A phenylalanine gives this site its character. It follows a proline on a helix of the target, and its broad, greasy ring is the sort of surface a binder can cover with nonpolar side chains. The target is a helix-turn-helix conjugative transposon-like domain-containing protein from Clostridium, and the sequence used may be only one domain of it. Proteins with helix-turn-helix domains commonly bind DNA.

Target sequence: MLKSAKQELQRVVELAKKGDEKAKENIMLRFKPFVKLYVQAVSPVTRHENDLIKVGMLAVLNAIQSYDINKNNFVEYVEGLIKNSFKHAMEK

The binder was a 90-residue minibinder.

Starting design: SLEELLERFKREVERRKEELLQEAKEDPELTPEKAMERFKEFFKKLRKRFDREAAKVPGASKEERERAGQRLDKFVIEQAQDLMRRLDSL

The two are predicted to dock like this:
């Protein structure tokens, strides 16, 4: 039995930081529906939906590498990076 | 009114979120990824229905309808964030 979902997520993130591809896929699959939902909400008429999804998923990958377990909750950290990446992408 | 419509739809979103949380507690096969995917599909259908009903609101301009949709979208994002965080706590 897992002691907490937070501890398990942190373990998976650490594996992903070390290059474990299954851990990366696990994290990406967990956040992909949220990224898609965010794209739909911020740009409901954009013709570049797939490009924005790609931007959001790259933000997830960046979060894995830059996440500091001592400073942030991972979910909140990823959400912030996703939001910021879309802000920059939509400024064009 | 458009505001009354928006508040009704916000309540639907909250109810669906709580339903998915309860289902995830009861069904180990309903993973956080699957629950979030169901929420995303719910939002897709809900947003189309909101647009249809908003178009019927007397006196509401196109710009007012668009702003209300944006407010609904923002609320759904907030609920999706809460859902995702709470699914991780199960």
């Amino acid at each position: 039995m897992l002691k907490s979902a937070k501890q398990e997520l942190q373990r998976v993130v650490e594996l992903a930081k070390k290059g474990d591809e299954k851990a990366k896929e696990n994290i990406m699959l967990r956040f992909k529906p949220f990224v898609k939902l965010y794209v739909q909400a911020v740009s409901p008429v954009t013709r570049h939906e797939n490009d924005l999804i790609k931007v959001g998923m790259l933000a997830v990958l960046n979060a894995i590498q830059s996440y500091d377990i001592n400073k942030n909750n991972f979910v909140e950290y990823v959400e912030g990076l996703i939001k910021n990446s879309f802000k920059h992408a939509m400024e064009k | 009114s458009l505001e009354e419509l928006l508040e009704r739809f916000k309540r639907e979103v909250e109810r669906r979120k709580e339903e998915l949380l309860q289902e995830a507690k009861e069904d180990p096969e309903l993973t956080p990824e699957k629950a979030m995917e169901r929420f995303k599909e719910f939002f897709k259908k809900l947003r189309k229905r909101f647009d249809r009903e908003a178009a019927k609101v007397p006196g509401a301009s196109k710009e007012e309808r668009e702003r209300a949709g944006q407010r609904l979208d923002k609320f759904v994002i907030e609920q999706a964030q809460d859902l995702m965080r709470r699914l991780d706590s199960l």

The phenylalanine is Phe34 of the target. Around it lay Phe31, Pro33, Leu37, Ala41 and Val75, with charged residues at the edges: Arg30, Lys36, Glu76 and Glu79. The binder met this surface with its second and third helices. On helix 2, Met36, Phe39, Lys40 and Phe43 faced the target; on helix 3, the contacts ran from Asp73 to Asp88. Structures and outcomes alike were computed, and nothing here was measured in a laboratory. Each variant was compared with the working design, meaning the best one so far.

## Variant 1: R85K

Arg85, on binder helix 3, packed against the target's Val75 and Glu76 and formed a salt bridge with Glu79. The swap to lysine kept the positive charge but changed the shape of the side chain. The variant was inferior by the score, and the working design stayed as it was. The model did not place Lys85 reliably, so its contacts can't be read. Since the charge was retained, charge alone probably doesn't account for the loss.

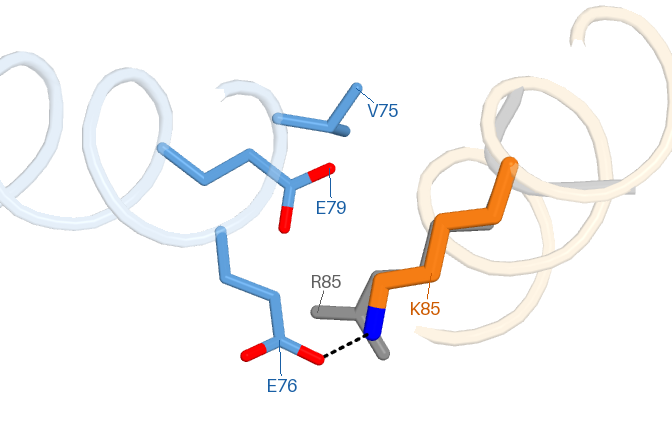
Close-up of R85K, with the old side chain in gray, the new one in orange and the target's Val75, Glu76 and Glu79 in blue. Here and below, any dashes link polar atoms that lie close in one sampled model; the discussion ignores those that don't recur across predictions.

## Variant 2: I77W

Ile77 sat mid-helix 3 on the binder and packed on the target's Tyr38 and Ala41. Tryptophan is also nonpolar, but far bulkier. By the model, this variant was much less likely to bind, and it was set aside. No dependable position emerged for Trp77. One plausible reading is that the larger side chain did not fit the space isoleucine had filled.

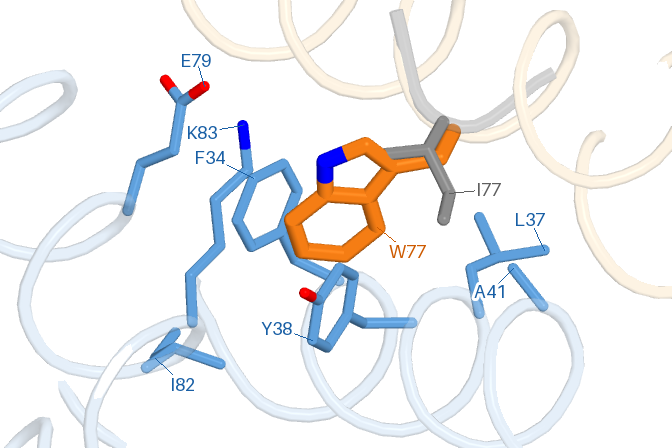
Close-up of I77W with nearby target residues, including Phe34, Leu37, Tyr38 and Ala41.

## Variant 3: E33D

Glu33, near the start of binder helix 2, made only slight contact with the target's Leu29 and Pro33. Aspartate carries the same charge on a shorter side chain. The swap was expected to reduce affinity, so glutamate was kept. The pose of Asp33 was too uncertain to interpret. Shorter reach may have contributed, though such light original contacts do not really explain the result.

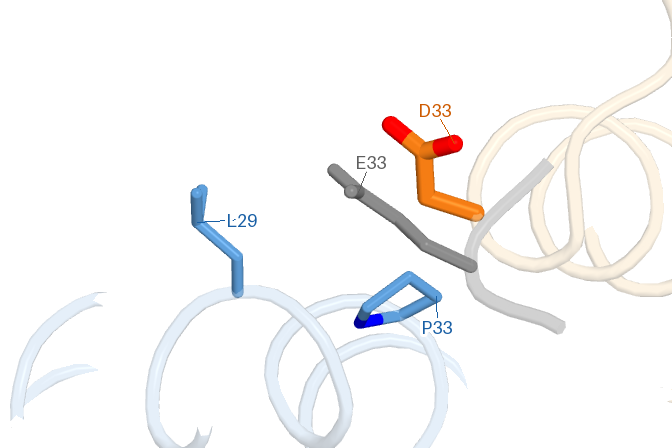
Close-up of E33D with the target's Leu29 and Pro33.

## Variant 4: I77A

Position 77 came up again, this time with a swap to alanine, which removes most of the side chain that had packed on the target's Tyr38 and Ala41. The variant was predicted to bind much worse, and Ile77 remained. Once more the new residue had no trustworthy placement. The likely cause is lost nonpolar surface. Read beside I77W, the result suggests a site that suits a mid-sized nonpolar residue.

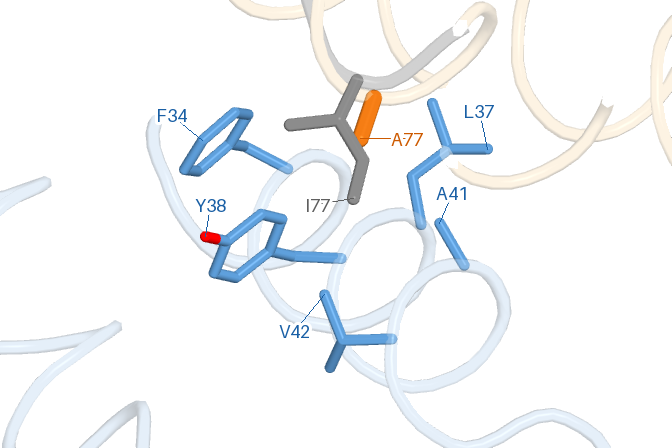
Close-up of I77A with the target's Phe34, Leu37, Tyr38, Ala41 and Val42.

## Variant 5: R85H

Arg85 still had its packing on the target's Val75 and Glu76 and its salt bridge with Glu79. Histidine is shorter than arginine and is mostly uncharged at neutral pH. By the score this variant was inferior, and arginine stayed. His85 was not confidently positioned. A weaker partner for the acidic Glu79 is a reasonable inference, but the lysine result shows that positive charge by itself was not enough.

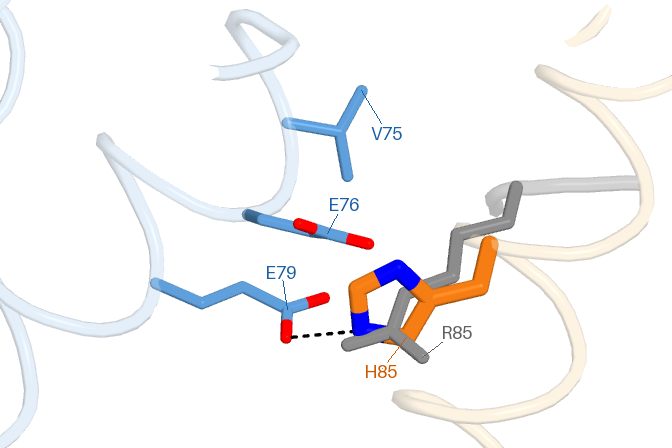
Close-up of R85H with the target's Val75, Glu76 and Glu79.

## Variant 6: K40Y

Lys40, on binder helix 2, packed on the target's Lys36 and Leu37, which put two positively charged side chains close together. The swap brought in tyrosine, which is uncharged and aromatic. The model rated this variant more likely to bind, and K40Y was carried forward. Tyr40 packed on the same two residues, while the binder's Glu37 gained a salt bridge with Lys36 and Arg85 lost its packing on Val75. Relief of repulsion between like charges probably helped.

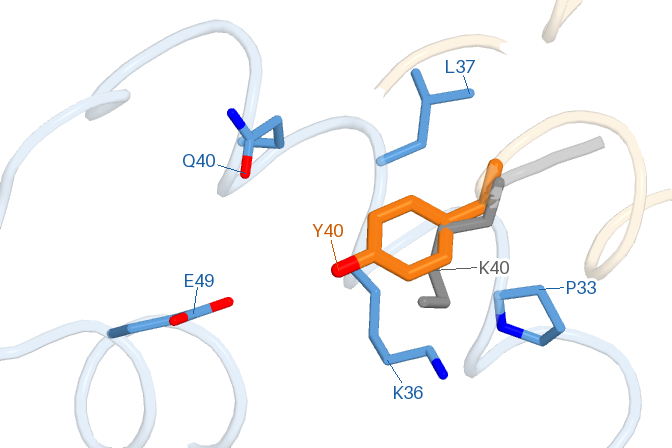
Close-up of K40Y with the target's Pro33, Lys36, Leu37, Gln40 and Glu49.

## Variant 7: E37V

In the new working design, the binder's Glu37 packed on the target's Pro33 and held a salt bridge with Lys36. Valine is nonpolar and has no charge to offer. This variant was predicted to bind far worse and was not kept. Val37 still packed on Pro33, but the salt bridge was gone, and several helix 2 and helix 3 contacts were lost nearby. Leaving Lys36 without its acidic partner is the likeliest reason.

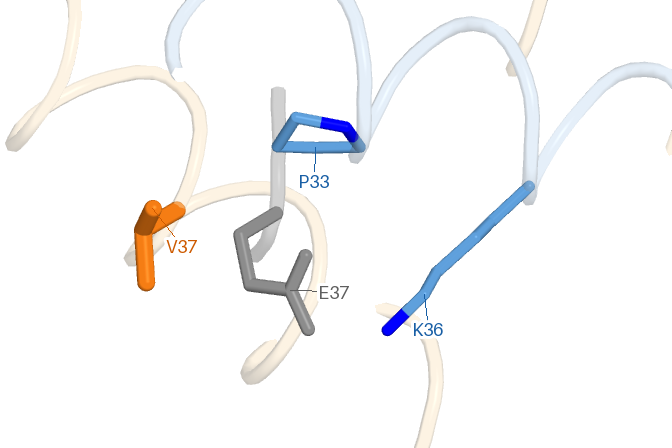
Close-up of E37V with the target's Pro33 and Lys36.

## Variant 8: E37F

The same glutamate, with the same contacts to Pro33 and Lys36, was next swapped for phenylalanine. Could a large aromatic ring make up for the missing charge? By the score, the variant was far inferior, and Glu37 stayed. Phe37 only grazed Pro33 and made no contact with Lys36. As with valine, the loss of a negative charge beside a lysine fits the result.

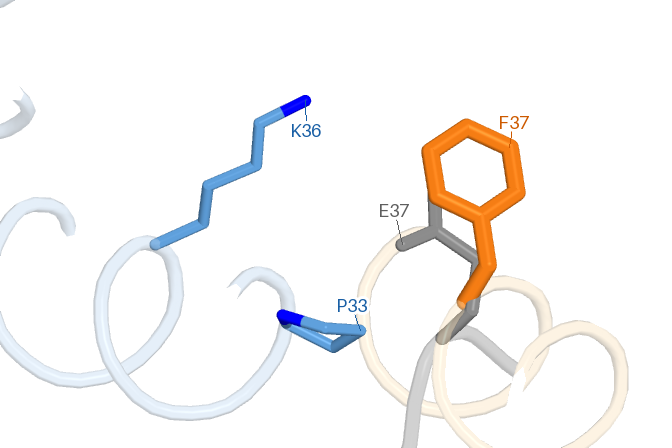
Close-up of E37F with the target's Pro33 and Lys36.

## Variant 9: F43V

Phe43, on binder helix 2, packed on the target's Leu37, Gln40 and Ala41. Valine stays nonpolar but is much smaller. The model expected binding to be about level with the working design, which was left unchanged. Val43 kept only Leu37, and contacts from Val76, Ile77 and Ala80 were lost too. Contact lists alone would have suggested a penalty, so they do not explain this even result.

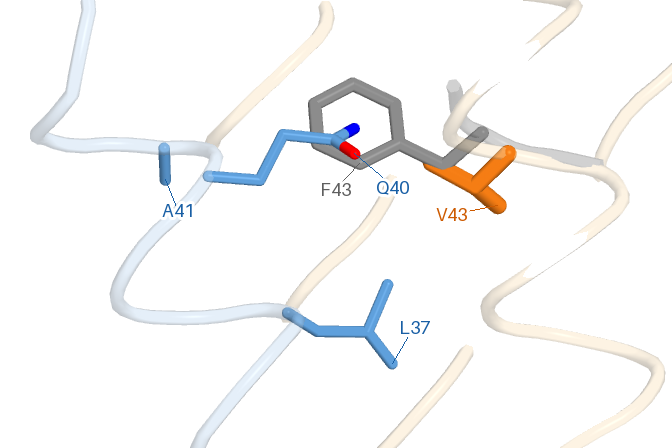
Close-up of F43V with the target's Leu37, Gln40 and Ala41.

## Variant 10: E41Q/Q81M

Two swaps came together here. Glu41, on binder helix 2, had no steady contact with the target; Gln81, on helix 3, packed on Phe34 and Glu79. The pair was expected to enhance affinity, and both swaps were carried forward. Gln41 still had no steady contact, whereas Met81 packed on Phe34, Val75, Glu76 and Glu79. Methionine's nonpolar side chain suits Phe34 and Val75, but neither swap was tested alone, so the credit can't be assigned. The salt bridge from Arg85 to Glu79 was lost in this model.

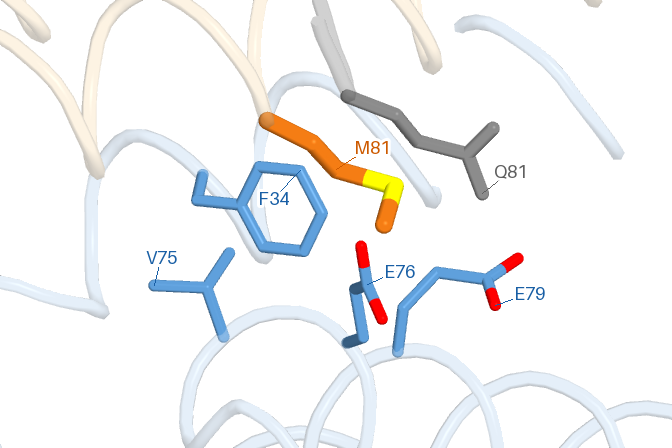
Close-up of Q81M with the target's Phe34, Val75, Glu76 and Glu79.

## Variant 11: D88V

Asp88, near the end of binder helix 3, packed on the target's Leu9 and formed a salt bridge with Arg30. Valine exchanges that charge for a small nonpolar group. By the score, the two designs were about equal, and aspartate was retained. Val88 packed on Val75 but no longer touched Leu9 or Arg30. A nonpolar gain may have offset a lost charge pair.

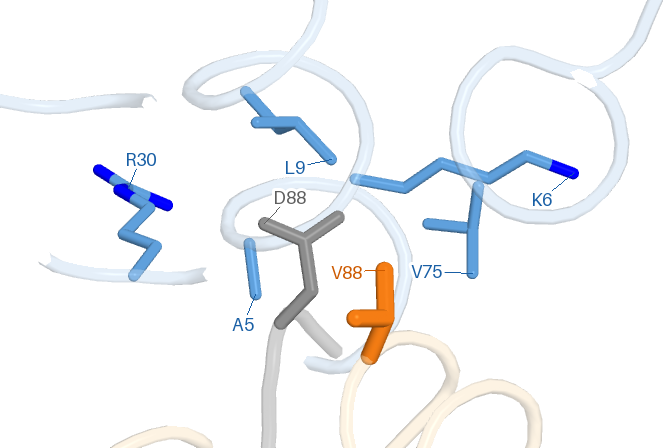
Close-up of D88V with the target's Ala5, Lys6, Leu9, Arg30 and Val75.

## Variant 12: F39R

Phe39, on binder helix 2, packed on the target's Leu37. Arginine is long and positively charged. This variant was much less likely to bind, by the model, and Phe39 was kept. Arg39 could not be placed with confidence. A charged group is a poor replacement for an aromatic ring against leucine, which is probably the reason.

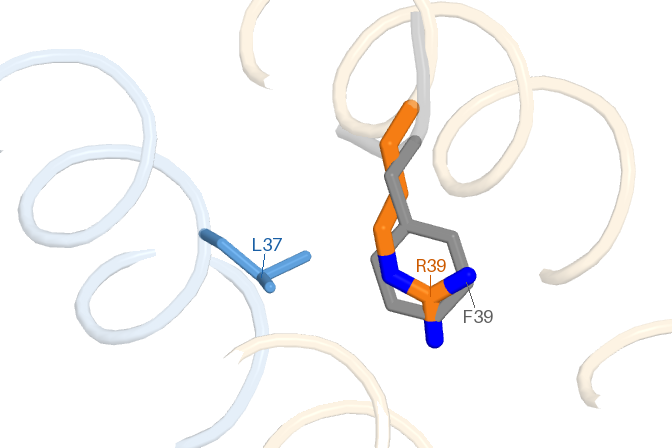
Close-up of F39R with the target's Leu37.

## Variant 13: E37Q/F43R

Both swaps were on binder helix 2. Glu37 packed on the target's Pro33 and paired with Lys36; Phe43 packed on Gln40 and Ala41. The double variant was predicted to bind far worse, and neither swap was kept. Gln37 made only faint contact with Pro33 and Lys36, while Arg43 packed on Leu37 and Gln40 and hydrogen-bonded to Gln40. The lost charge at position 37 is a likely contributor, given the earlier variants there, but this pair does not separate the two effects.

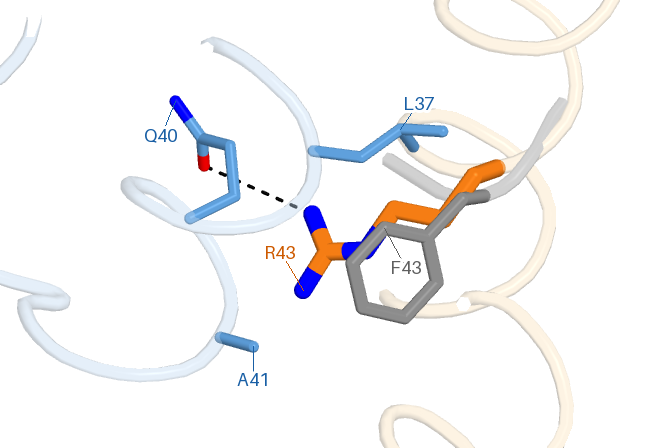
Close-up of F43R with the target's Leu37, Gln40 and Ala41.

## Variant 14: D88Y

Asp88 still packed on Leu9 and paired with Arg30 of the target. Tyrosine gives up the charge but adds a large ring and a polar hydroxyl. This variant was superior by the score, and D88Y joined the working design. Tyr88 packed on Ala5, Leu9, Arg30 and Val75, with a hydrogen bond to Arg30. The likely benefit is broader nonpolar cover while a polar link to the arginine remained.

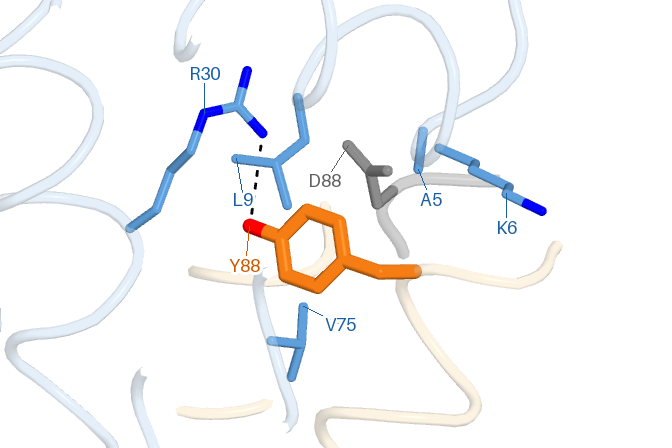
Close-up of D88Y with the target's Ala5, Lys6, Leu9, Arg30 and Val75.

## Variant 15: E29R/L87V

Glu29, in a binder loop, had no steady contact with the target, and Leu87, on helix 3, only brushed Ala5. The paired swaps reversed a charge and trimmed a nonpolar side chain. Predicted binding was essentially unchanged, and neither swap was adopted. Arg29 remained without steady contact and Val87 still just reached Ala5. Both positions lay at the margin of the interface, which fits the flat result.

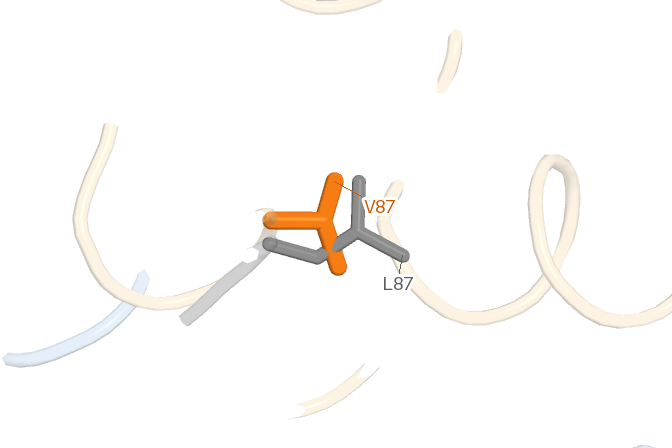
Close-up of L87V, where no target residue is close enough to be drawn.

## Variant 16: D73N

Asp73, at the start of the helix 3 contacts, packed on the target's Ala41. Asparagine is similar in size but uncharged. The model put this variant level with the working design, and aspartate stayed. Asn73 kept its packing and its side chain formed a hydrogen bond to the backbone of Ala41. The extra bond brought no predicted gain, and the contacts do not say why.

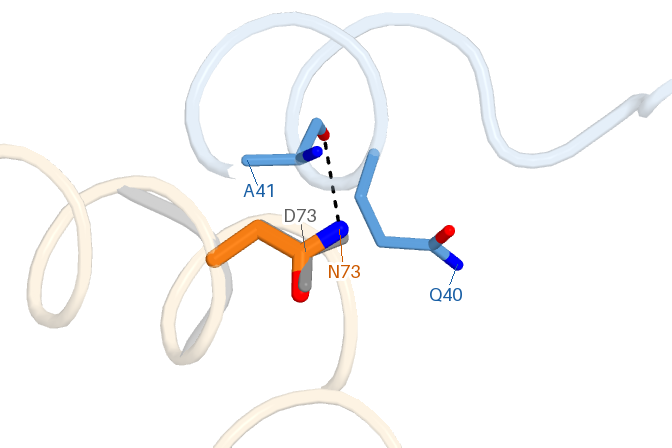
Close-up of D73N with the target's Gln40 and Ala41.

## Variant 17: D73W

The same Asp73, packed on Ala41, was swapped for tryptophan, a far larger and mostly nonpolar residue. Affinity was expected to stay about the same, so the working design did not change. Trp73 also packed on Ala41, and the binder's Arg47 gained packing on the target's Pro44 and a hydrogen bond to its backbone. This position seems tolerant of size and charge.

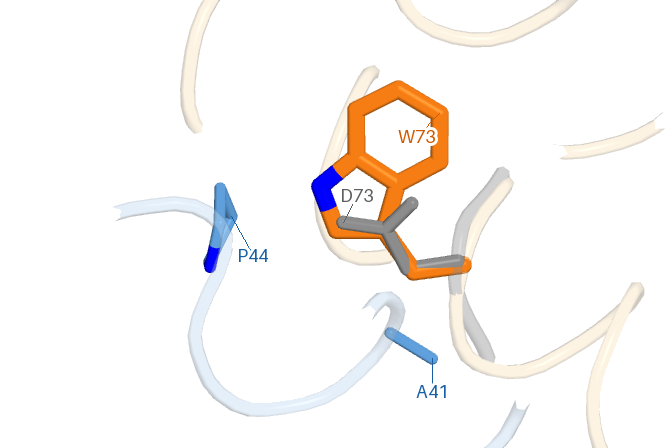
Close-up of D73W with the target's Ala41 and Pro44.

## Variant 18: Y40L

Tyr40, on binder helix 2, packed on the target's Lys36 and Leu37. Leucine is nonpolar too, but lacks the ring and the hydroxyl. By the score it was neither superior nor inferior to any clear degree, and tyrosine stayed. Leu40 packed on the same two residues. Both side chains are uncharged, which fits the idea that avoiding a positive charge beside Lys36 matters more than aromaticity.

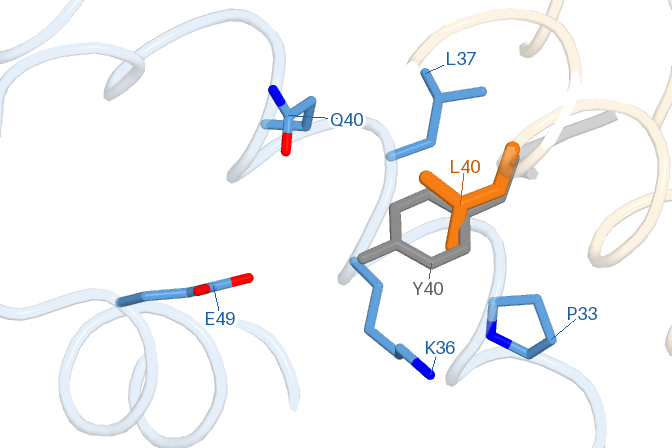
Close-up of Y40L with the target's Pro33, Lys36, Leu37, Gln40 and Glu49.

## The final design and its lessons

The best design overall was the one reached with D88Y. It carried K40Y, E41Q, Q81M and D88Y, and was predicted to bind far better than the starting design, through an interface modelled with confidence.

Final design: SLEELLERFKREVERRKEELLQEAKEDPELTPEKAMERFYQFFKKLRKRFDREAAKVPGASKEERERAGQRLDKFVIEQAMDLMRRLYSL

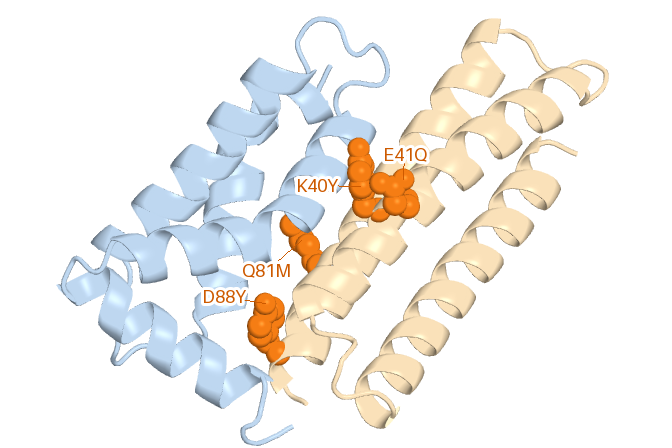
The whole final complex, with the target in pale blue, the binder in pale orange and the side chains that differ from the start as orange spheres.

What the predictions favor is a nonpolar core with well-chosen polar edges. The core lies over the target's Phe34, Leu37 and Ala41. There, binder position 77 wants isoleucine rather than alanine or tryptophan, and position 39 favors phenylalanine over arginine. Position 43 accepted valine as well as phenylalanine; arginine there was tested only alongside a change at 37, so its own effect is unknown. Met36, Ala80 and Met84 also pack on Phe34, but were never varied.

At the edges, position 37 needs a negative charge for Lys36: valine and phenylalanine both cost heavily, and glutamine appeared in a poor pair. Position 40, beside the same lysine, does better with an uncharged tyrosine or leucine than with lysine. Position 88 favors tyrosine, which covers Leu9 and Val75 while bonding to Arg30. Methionine at 81 looks promising against Phe34, though it arrived together with E41Q. Arginine at 85 was preferred to lysine and histidine in the starting design, yet its salt bridge with Glu79 was absent from the final model, so that bridge may not be the whole reason. Glutamate at 33 was preferred to aspartate, for reasons the contacts leave unclear. Position 73 tolerated every swap tried.

The things to avoid are a positive charge next to Lys36, the loss of the acid at 37, a charge in place of Phe39, and either a cavity or excess bulk at 77.